# Design review: a three-helix minibinder on a Knr4/Smi1-like domain

The target is a Knr4/Smi1-like domain-containing protein from Streptomycetaceae; the sequence shown may be one domain of it. The binder is a 71-residue minibinder.

Target sequence: MTYTHDQRPTEATLDFLRSAFPPEWRESALGPEAVAEWERENGVVLPEPYRTFVAEISNGSGLGPAGDGGLQPLGRLPDTWPDLGSRQPGEPFPLEAAWPWEDDEGVDAEDPRIDAAFTKGSVVLGSEDGQSFWLLLTSGPRRGEVWMIADVGAIPVPGDDAWGFEEWVRRWHTGNDWWD

Starting design: MSISSFFEFVYFAFKYYIKENKDFDPDDPTDKEVMELYDLIYLYLNDGEFSDDELEDLEKKAKKILKKIFK

Co-folded model of the target and the binder:
């Protein structure tokens, strides 16, 4: 347990996030009480630094790593998100490893692990292109990581350490039109 | 899923494999093919000109190699 997803971010992390999302690109922060209420309603503790980001800096943005429309507000889904019913961020995310299931023999569209990967243990940060989406894992063994999910599979953001919200933002902020 | 979105996903998946595979070896035939397909997909995503037949071949090869490297 070398990551600080359970502790308030350092001021250096918060200063970076403020620089990456200048005031004209910020939406109203949700506030700590509204975040706590959302967490109680969903049975989850949001991983840091995302928790403090939405509470104190910005709840959603037209800017950011998600290429199609920026960051979603907490709990909101991109317009193109598939109609898969209720989401359960407090239930464990089912995958511990990358899985491009499209090519996996004996797997069909009804495989319950696929449905669970879309609906359990995450919040949706945004869409990359309307057909692939960025998840922040909120529950399960890889809580705090950012993953890409699409009809064809789910893959974590690559890195030696568990890459979370800060590193996902930093890669974009220091990168090009499409990073990773 | 559109062909371009598929290749965006595959590009991400190949980058993940290259970065996370500590035994990655550019002289290994499988890993060499990953590098070659990665470069072609990059060209497509960055305005490279591909015929319909070339894209179909690239898609077929990408699906085959994904199965092999994520097994």
């Amino acid at each position: 347990m070398t990551y600080t997803h359970d502790q308030r971010p350092t001021e250096a992390t918060l200063d970076f996030l403020r620089s990456a999302f200048p005031p004209e690109w910020r939406e109203s922060a949700l506030g700590p009480e509204a975040v706590a209420e959302w967490e109680r309603e969903n049975g989850v503790v949001l991983p840091e630094p995302y928790r403090t980001f939405v509470a104190e800096i910005s709840n959603g943005s037209g800017l950011g790593p998600a290429g199609d429309g920026g960051l979603q507000p907490l709990g909101r889904l991109p317009d193109t998100w598939p109609d898969l019913g209720s989401r359960q961020p407090g239930e464990p995310f089912p995958l511990e490893a990358a899985w491009p299931w499209e090519d996996d023999e004996g797997v069909d569209a009804e495989d319950p692990r696929i449905d669970a990967a879309f609906t359990k243990g995450s919040v949706v940060l945004g869409s990359e292109d309307g057909q692939s989406f960025w998840l922040l894992l909120t529950s399960g063994p890889r809580r705090g990581e950012v993953w890409m999910i699409a009809d064809v599979g789910a893959i974590p953001v690559p890195g030696d350490d568990a890459w979370g919200f800060e590193e996902w933002v930093r890669r974009w902020h220091t990168g090009n039109d499409w990073w990773d | 899923m559109s062909i371009s979105s598929f290749f965006e996903f595959v590009y991400f998946a190949f980058k993940y494999y290259i970065k996370e595979n500590k035994d990655f070896d550019p002289d290994d035939p499988t890993d060499k093919e990953v590098m070659e397909l990665y470069d072609l997909i990059y060209l497509y995503l960055n305005d490279g000109e591909f015929s319909d037949d070339e894209l179909e071949d690239l898609e077929k090869k990408a699906k085959k190699i994904l199965k092999k490297i994520f097994k």

Every structure here is predicted, and every verdict on binding is computed from such structures, not measured.

The starting design leans on the target mainly through its first helix. Phe9 and Phe12 sit at the center, against a greasy patch that includes the target's Met148 and Ile155. Tyr16 continues along the same face to the target's Ala98 and Pro158. At the front end, Met1, Ser2 and Ser5 meet the target's Gln131, and Ser5 also hydrogen-bonds to Asp129. Glu8 lies near the target's Glu128, and Lys19 near its Arg171. Further along, Glu20 hydrogen-bonds to the backbone of Gly159. The third helix adds a second edge, with Lys63 and Lys67 against the target's Asp103, and Leu66 and Phe70 against Pro100.

Each candidate below is compared with the current lead, which at first is this starting design.

## Methionine 1 to histidine

Under methionine 1 to histidine, the predicted affinity of this binder moves sharply downward, so the lead is unchanged. Met1, in the loop before helix 1, packs against the target's Gln131 and Val152. The model offers no dependable placement for the histidine variant, so its new contacts are unknown. A plausible reason is that the more polar histidine is a poorer match for Val152.

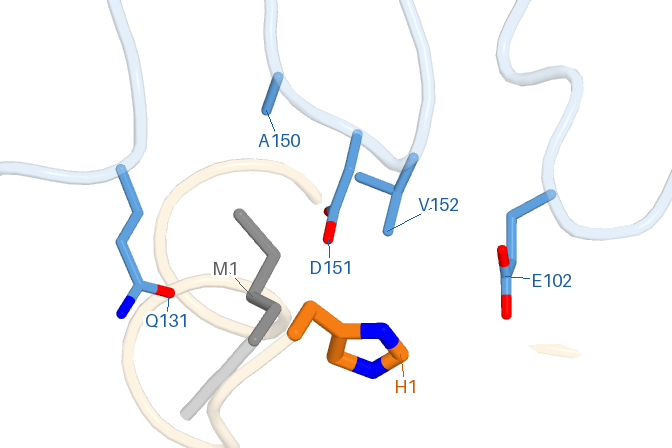
Methionine 1 to histidine, with the old side chain gray, the new one orange and the target's Gln131 and Val152 among the residues in blue. These views use one predicted model apiece and draw its polar contacts as dashes; the discussion ignores those that don't recur across predictions.

## Glutamate 20 to phenylalanine

The binder with glutamate 20 to phenylalanine is predicted to bind the target far less avidly than the current lead, which stays in place. Glu20, on helix 1, hydrogen-bonds to the backbone of the target's Gly159. Phenylalanine cannot make that bond with its side chain, and it is also much bulkier. Its position is not reliably modelled, so which of these matters is open.

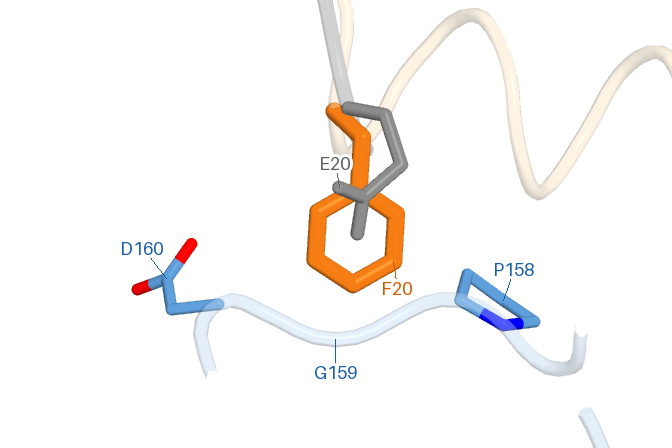
Glutamate 20 to phenylalanine, laid onto the earlier pose beside the target's Pro158, Gly159 and Asp160.

## Glutamate 20 to isoleucine

If glutamate 20 to isoleucine is tested, it is expected to come out about level with the current lead, and it is not carried forward. The hydrogen bond to Gly159 goes, leaving isoleucine with only a slight touch there. Elsewhere, Phe12 and Lys15 gain packing on the target's Trp179, while Tyr11 loses Trp178 and Phe70 loses Ile155. These gains may offset the losses, which suggests that the Gly159 bond is not essential.

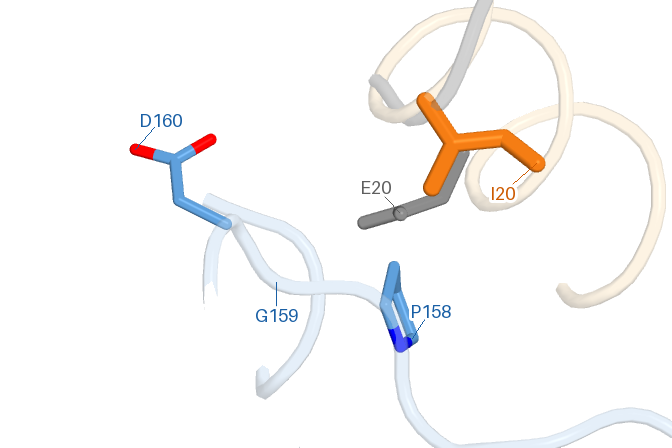
Glutamate 20 to isoleucine, near the target's Pro158, Gly159 and Asp160.

## Serine 2 to threonine, tyrosine 16 to valine, leucine 66 to isoleucine

Under serine 2 to threonine, tyrosine 16 to valine and leucine 66 to isoleucine together, the predicted affinity falls by a large margin, and the lead holds. Ser2 hydrogen-bonds to the target's Gln131, Tyr16 covers Ala98, Ile155, Pro156 and Pro158, and Leu66 packs on Pro100. The variant has no trustworthy pose. Valine is much smaller than tyrosine and would probably cover less of that surface, but the three mutations cannot be separated.

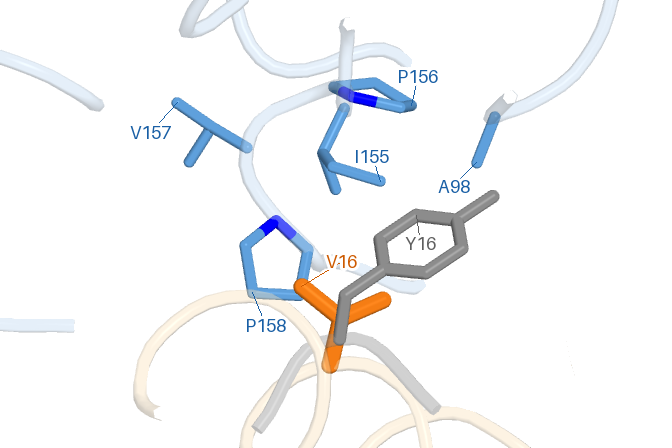
Tyrosine 16 to valine, laid onto the earlier pose among the target's Ala98, Ile155, Pro156, Val157 and Pro158.

## Isoleucine 3 to leucine, tyrosine 16 to arginine, glutamate 20 to aspartate

The binder with isoleucine 3 to leucine, tyrosine 16 to arginine and glutamate 20 to aspartate should bind the target less avidly than the current lead, by prediction, and is set aside. The binder shifts to a different pose. Arg16 now forms a salt bridge with the target's Asp129 and packs on Ser132 and Ala150, while Asp20 sits on Gln131 with the like-charged Asp151 nearby. Residue 3 has no steady contact before or after. The new salt bridge apparently does not repay the loss of the old arrangement, though no single mutation can be blamed.

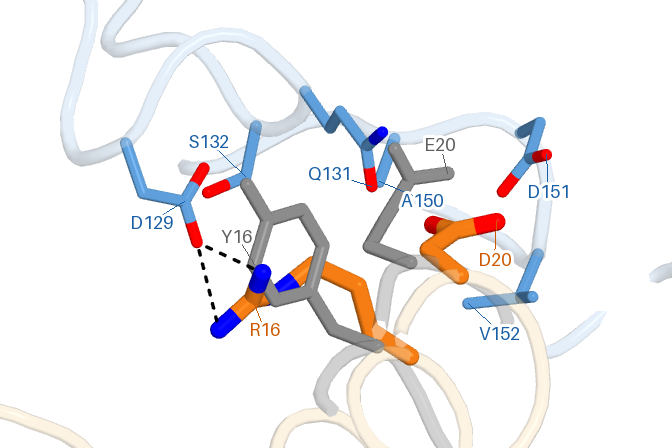
Tyrosine 16 to arginine and glutamate 20 to aspartate in the new pose, with the target's Asp129, Ser132, Ala150 and Asp151 among the residues drawn.

## Serine 5 to tyrosine

If serine 5 to tyrosine is tested, it is predicted to come out far behind the current lead, which remains as it was. Ser5, near the start of helix 1, hydrogen-bonds to the target's Asp129 and Gln131 and packs on Gln131. The tyrosine variant has no reliable pose. Size is the likely problem, since tyrosine is far larger than the serine that nestles there.

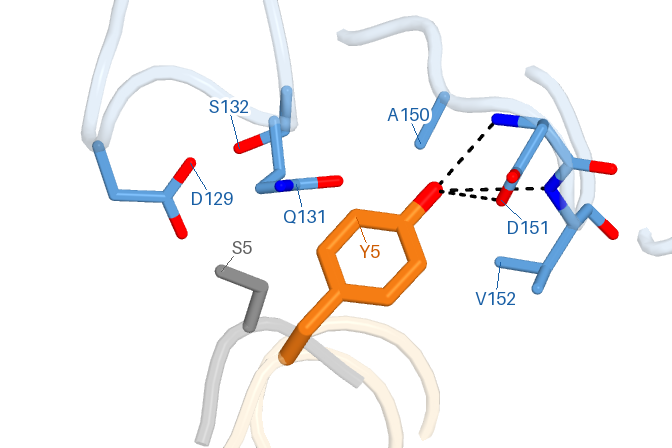
Serine 5 to tyrosine, beside the target's Asp129, Gln131 and Ser132 and neighboring residues.

## Phenylalanine 6 to valine

Under phenylalanine 6 to valine, the predicted affinity of this binder moves downward, and the mutation is dropped. Phe6, on helix 1, has only a marginal contact with the target's Val152, and valine has none that lasts. The wider changes are mixed. Met1 loses Gln131 and Val152 and Ser5 loses its bond to Asp129, while Lys15 gains a salt bridge with Asp177. The smaller side chain may support the front end less well, an indirect effect that the contacts only hint at.

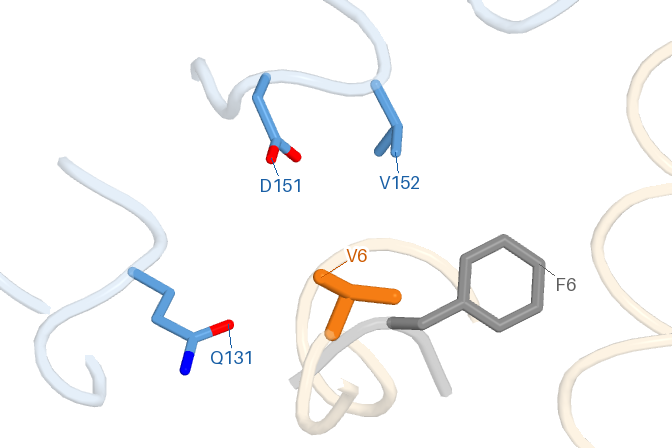
Phenylalanine 6 to valine, near the target's Gln131, Asp151 and Val152.

## Glutamate 8 to lysine, lysine 15 to glutamate, lysine 19 to leucine

The binder with glutamate 8 to lysine, lysine 15 to glutamate and lysine 19 to leucine is predicted to bind far more avidly than the current lead. All three mutations, on helix 1, are carried forward as the new lead. Glu8 had sat near the target's like-charged Glu128; Lys8 forms a salt bridge with it and packs on Trp179. Glu15 packs on Pro158, where Lys15 had only grazed Trp178. Leu19 keeps the packing on Pro158 and removes a positive charge from beside Arg171. Better charge matching is the likely common thread, but the share of each mutation is unknown.

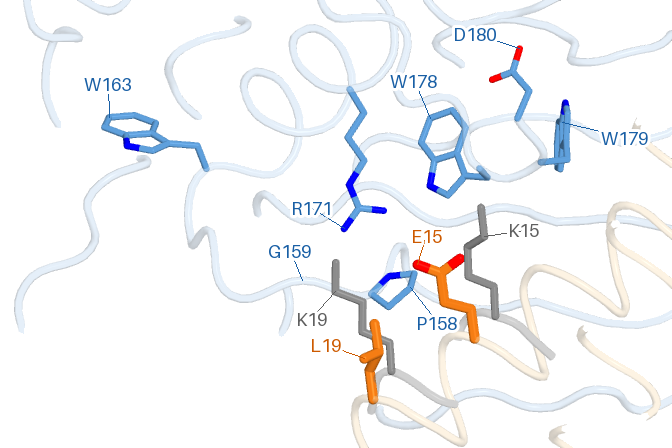
Lysine 15 to glutamate and lysine 19 to leucine, with the target's Pro158, Arg171, Trp178 and Trp179 among the residues drawn.

## Lysine 63 to arginine

If lysine 63 to arginine is tested, it is expected to come out ahead of the current lead, and it becomes part of the new one. Lys63, on helix 3, packs on the target's Asp103. Arg63 keeps that packing and adds salt bridges with Glu102 and Asp103. A positive side chain that engages both acids is a sensible explanation for the gain.

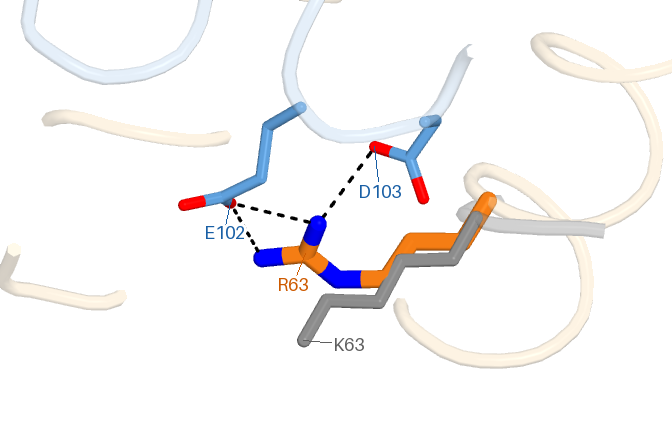
Lysine 63 to arginine, facing the target's Glu102 and Asp103.

## Leucine 19 to proline, glutamate 20 to arginine, arginine 63 to glutamine

Under leucine 19 to proline, glutamate 20 to arginine and arginine 63 to glutamine, the predicted affinity drops heavily, and the lead stands. Pro19 loses the packing on the target's Pro158, and Gln63 loses both salt bridges, keeping a faint contact with Asp103. Arg20 trades packing on Trp163 for a hydrogen bond to the backbone of Gly159. Proline also tends to disrupt a helix, and glutamine carries no charge, so either could contribute; the combination does not say which.

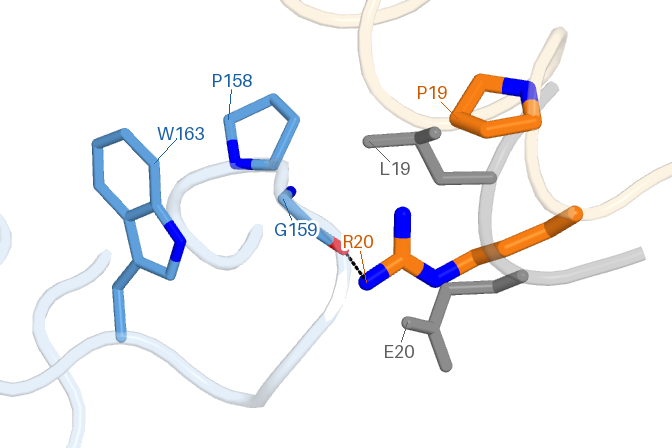
Leucine 19 to proline and glutamate 20 to arginine, near the target's Pro158, Gly159 and Trp163.

## Phenylalanine 12 to leucine

The binder with phenylalanine 12 to leucine should, by prediction, bind the target more avidly than the current lead, and the mutation is carried forward. Phe12, mid-helix 1, packs on the target's Trp134, Met148, Ile155, Pro158, Trp178 and Trp179. Leu12 keeps all of these except Pro158. Meanwhile Glu20 regains its bond to the backbone of Gly159, Tyr42 bonds to Asp180, and Asn46 bonds to the backbone of Trp179. The smaller greasy side chain may let the binder settle closer, giving these polar contacts room to form.

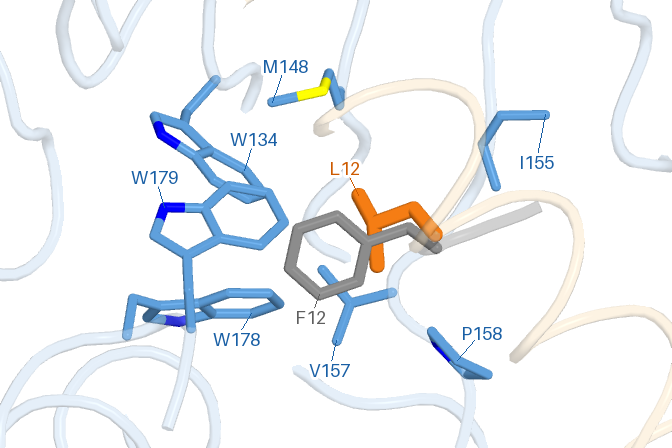
Phenylalanine 12 to leucine, among the target's Trp134, Met148, Ile155, Pro158, Trp178 and Trp179.

## Tyrosine 11 to phenylalanine, asparagine 46 to lysine, phenylalanine 70 to tyrosine

If tyrosine 11 to phenylalanine, asparagine 46 to lysine and phenylalanine 70 to tyrosine are tested together, the binder is predicted to come out roughly level with the current lead, which is kept. Phe11 packs on the target's Trp178 as well as Trp179. Lys46 gives up its hydrogen bond to the backbone of Trp179 but packs on that residue. Tyr70 still covers Ala98 and Pro100. Aromatic rings replace aromatic rings at two of the sites, which fits the small net effect.

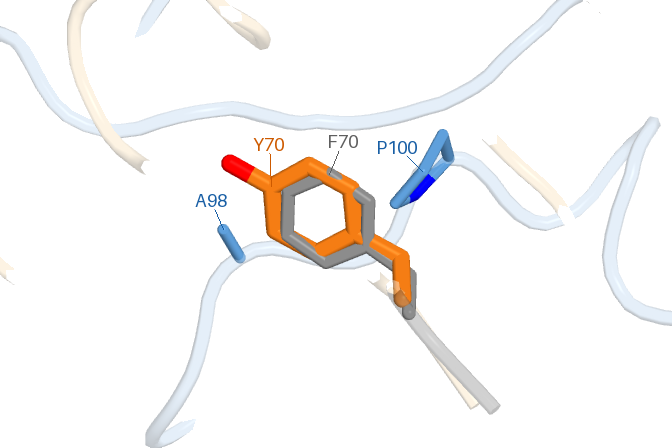
Phenylalanine 70 to tyrosine, against the target's Ala98 and Pro100.

## Serine 2 to histidine

Under serine 2 to histidine, the predicted affinity of this binder hardly moves, and the lead is unchanged. The backbone of residue 2 still hydrogen-bonds to the target's Gln131. The serine side chain's own bond is replaced by histidine packing on the same residue, a trade that seems roughly even.

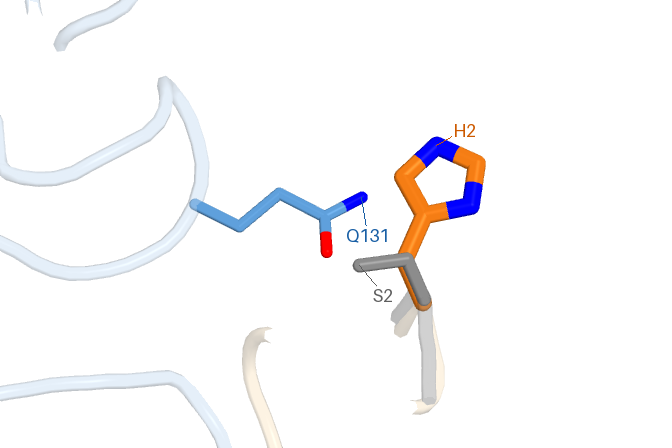
Serine 2 to histidine, at the target's Gln131.

## Lysine 71 to glutamine

The binder with lysine 71 to glutamine is expected to bind about as avidly as the current lead, and is not adopted. Lys71, at the tail end, only grazes the target's Glu105. Gln71 hydrogen-bonds to the backbone of Asp103 and packs on Asp104. It gives up a positive charge near these acids, which may cancel the benefit.

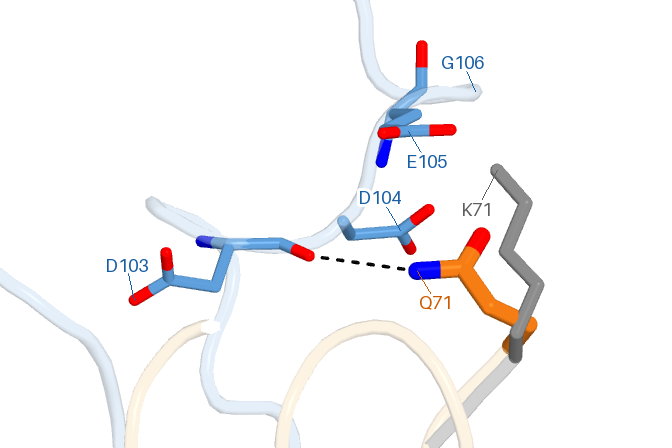
Lysine 71 to glutamine, near the target's Asp103, Asp104 and Glu105.

## Serine 5 to isoleucine, tyrosine 11 to phenylalanine, lysine 71 to aspartate

If serine 5 to isoleucine, tyrosine 11 to phenylalanine and lysine 71 to aspartate are tested together, the binder is predicted to come out far behind the current lead, which stays. Ile5 packs on the target's Asp129 and Gln131 but cannot hydrogen-bond through its side chain, and Ser2 loses its bonds to Gln131. Phe11 keeps Trp179. Asp71 brings a negative charge close to Asp104. Greasy for polar at residue 5 and the misplaced charge at 71 are both suspects.

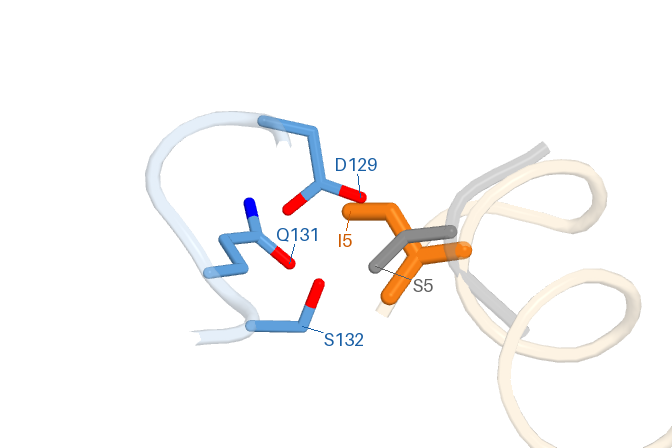
Serine 5 to isoleucine, beside the target's Asp129, Gln131 and Ser132.

## Serine 5 to alanine, glutamate 15 to lysine, tyrosine 16 to phenylalanine

Under serine 5 to alanine, glutamate 15 to lysine and tyrosine 16 to phenylalanine, the predicted affinity moves far downward, and the lead holds. Ala5 loses the hydrogen bond to the target's Asp129. In the lead, Glu15 makes a salt bridge with Arg171; Lys15 places like charge there instead, despite new bonds to the backbone of Trp179 and Asp180. Phe16 keeps all of Tyr16's packing. The charge reversal is a likely contributor, though not an isolated one.

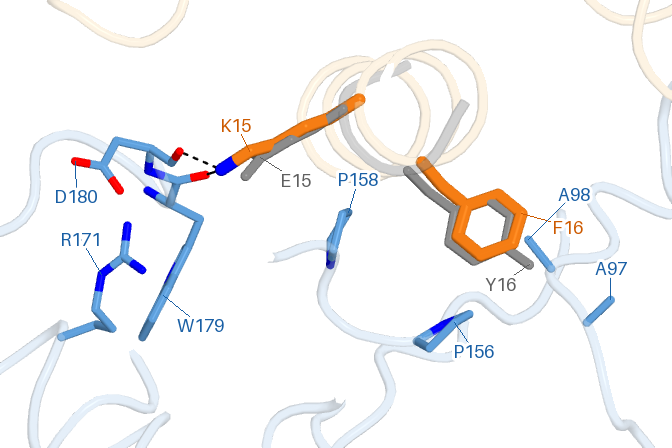
Glutamate 15 to lysine and tyrosine 16 to phenylalanine, with the target's Ala98, Pro158 and Arg171 among the residues drawn.

## Glutamate 15 to isoleucine

The binder with glutamate 15 to isoleucine should bind the target far less avidly than the current lead, by prediction, so glutamate stays. This single mutation removes the salt bridge with the target's Arg171 and leaves only a light touch on Pro158. Leu12 also loses Trp134 and Trp179. An uncharged side chain cannot pair with Arg171, which probably accounts for much of the drop.

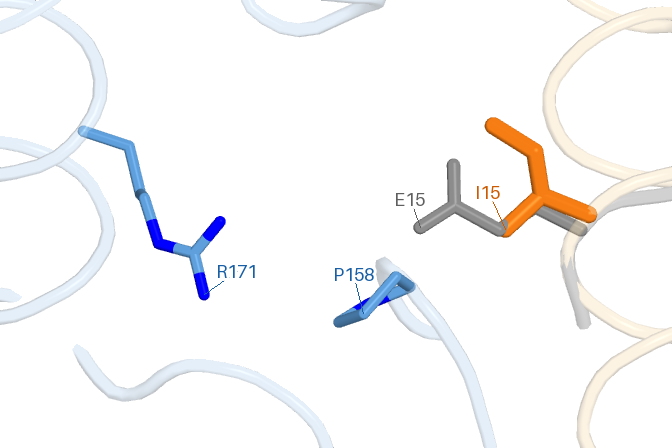
Glutamate 15 to isoleucine, near the target's Pro158 and Arg171.

## Phenylalanine 9 to leucine, tyrosine 11 to glutamate, tyrosine 16 to phenylalanine

If phenylalanine 9 to leucine, tyrosine 11 to glutamate and tyrosine 16 to phenylalanine are tested together, the binder is predicted to come out well behind the current lead, which is retained. Leu9 loses the target's Pro100, Met148 and Ala154. Glu11 still packs on Trp179 and adds a hydrogen bond to it, while Phe16's contacts are unchanged. The smaller side chain at residue 9 fills less of the greasy patch, a reasonable but unisolated cause.

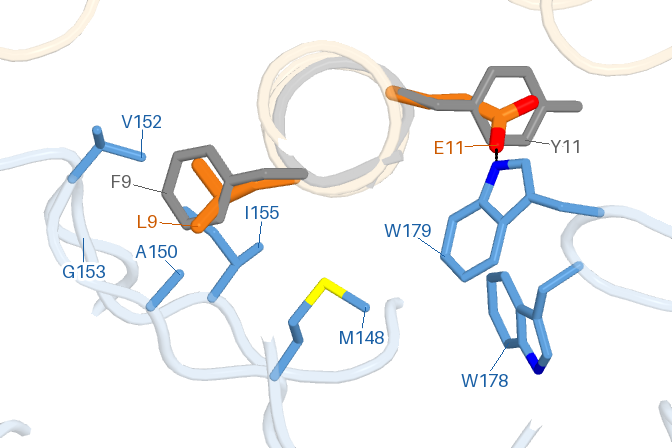
Phenylalanine 9 to leucine and tyrosine 11 to glutamate, with the target's Met148, Val152, Ile155 and Trp179 among the residues drawn.

## The best design overall

The overall best is the starting design with glutamate 8 to lysine, phenylalanine 12 to leucine, lysine 15 to glutamate, lysine 19 to leucine and lysine 63 to arginine. It is predicted to bind far more strongly than the start, and its modelled interface is confident.

Final design: MSISSFFKFVYLAFEYYILENKDFDPDDPTDKEVMELYDLIYLYLNDGEFSDDELEDLEKKARKILKKIFK

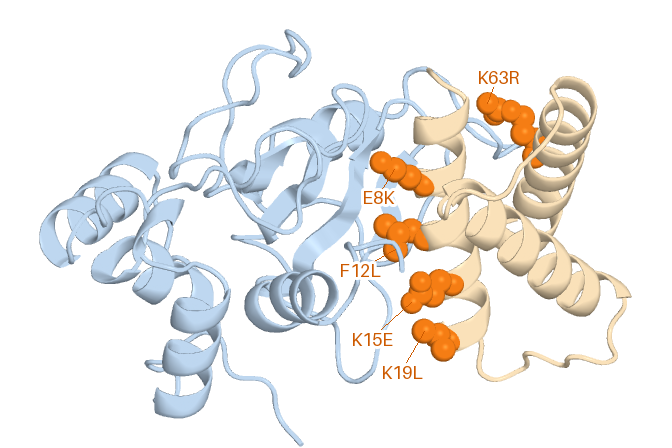
The whole final complex, with the target pale blue, the binder pale orange and the side chains that differ from the start shown as orange spheres.

## What this target wants from a binder

The predictions favor a greasy core on helix 1 flanked by well-matched charges. Phe9 and Leu12 fill the patch around the target's Met148 and Ile155. Leucine beats phenylalanine at 12, while a smaller residue at 9 appears only in a losing combination. Leu19 suits Pro158, and Tyr16 covers Ala98 and the nearby prolines; no replacement at 16 has helped, but none was tried alone.

Charge deserves equal care. The clearest cases are glutamate at 15, facing Arg171, and arginine at 63, facing Glu102 and Asp103, since single mutations support both. Lysine at 8, facing Glu128, follows the same logic, but its gain came in company.

At the front end, the predictions favor keeping Met1 and a small, polar residue at 5: tyrosine there fares badly alone, and isoleucine and alanine do so in combinations. Residue 2 tolerates histidine, perhaps because its backbone bond to Gln131 survives. Residue 20 accepts isoleucine but not phenylalanine, and glutamine at 71 changes little.

The things to avoid are like charges facing each other, bulk at residues 5 and 20, and loss of the Arg171 partner. New contacts alone are not a reliable guide, as several losing candidates gain some.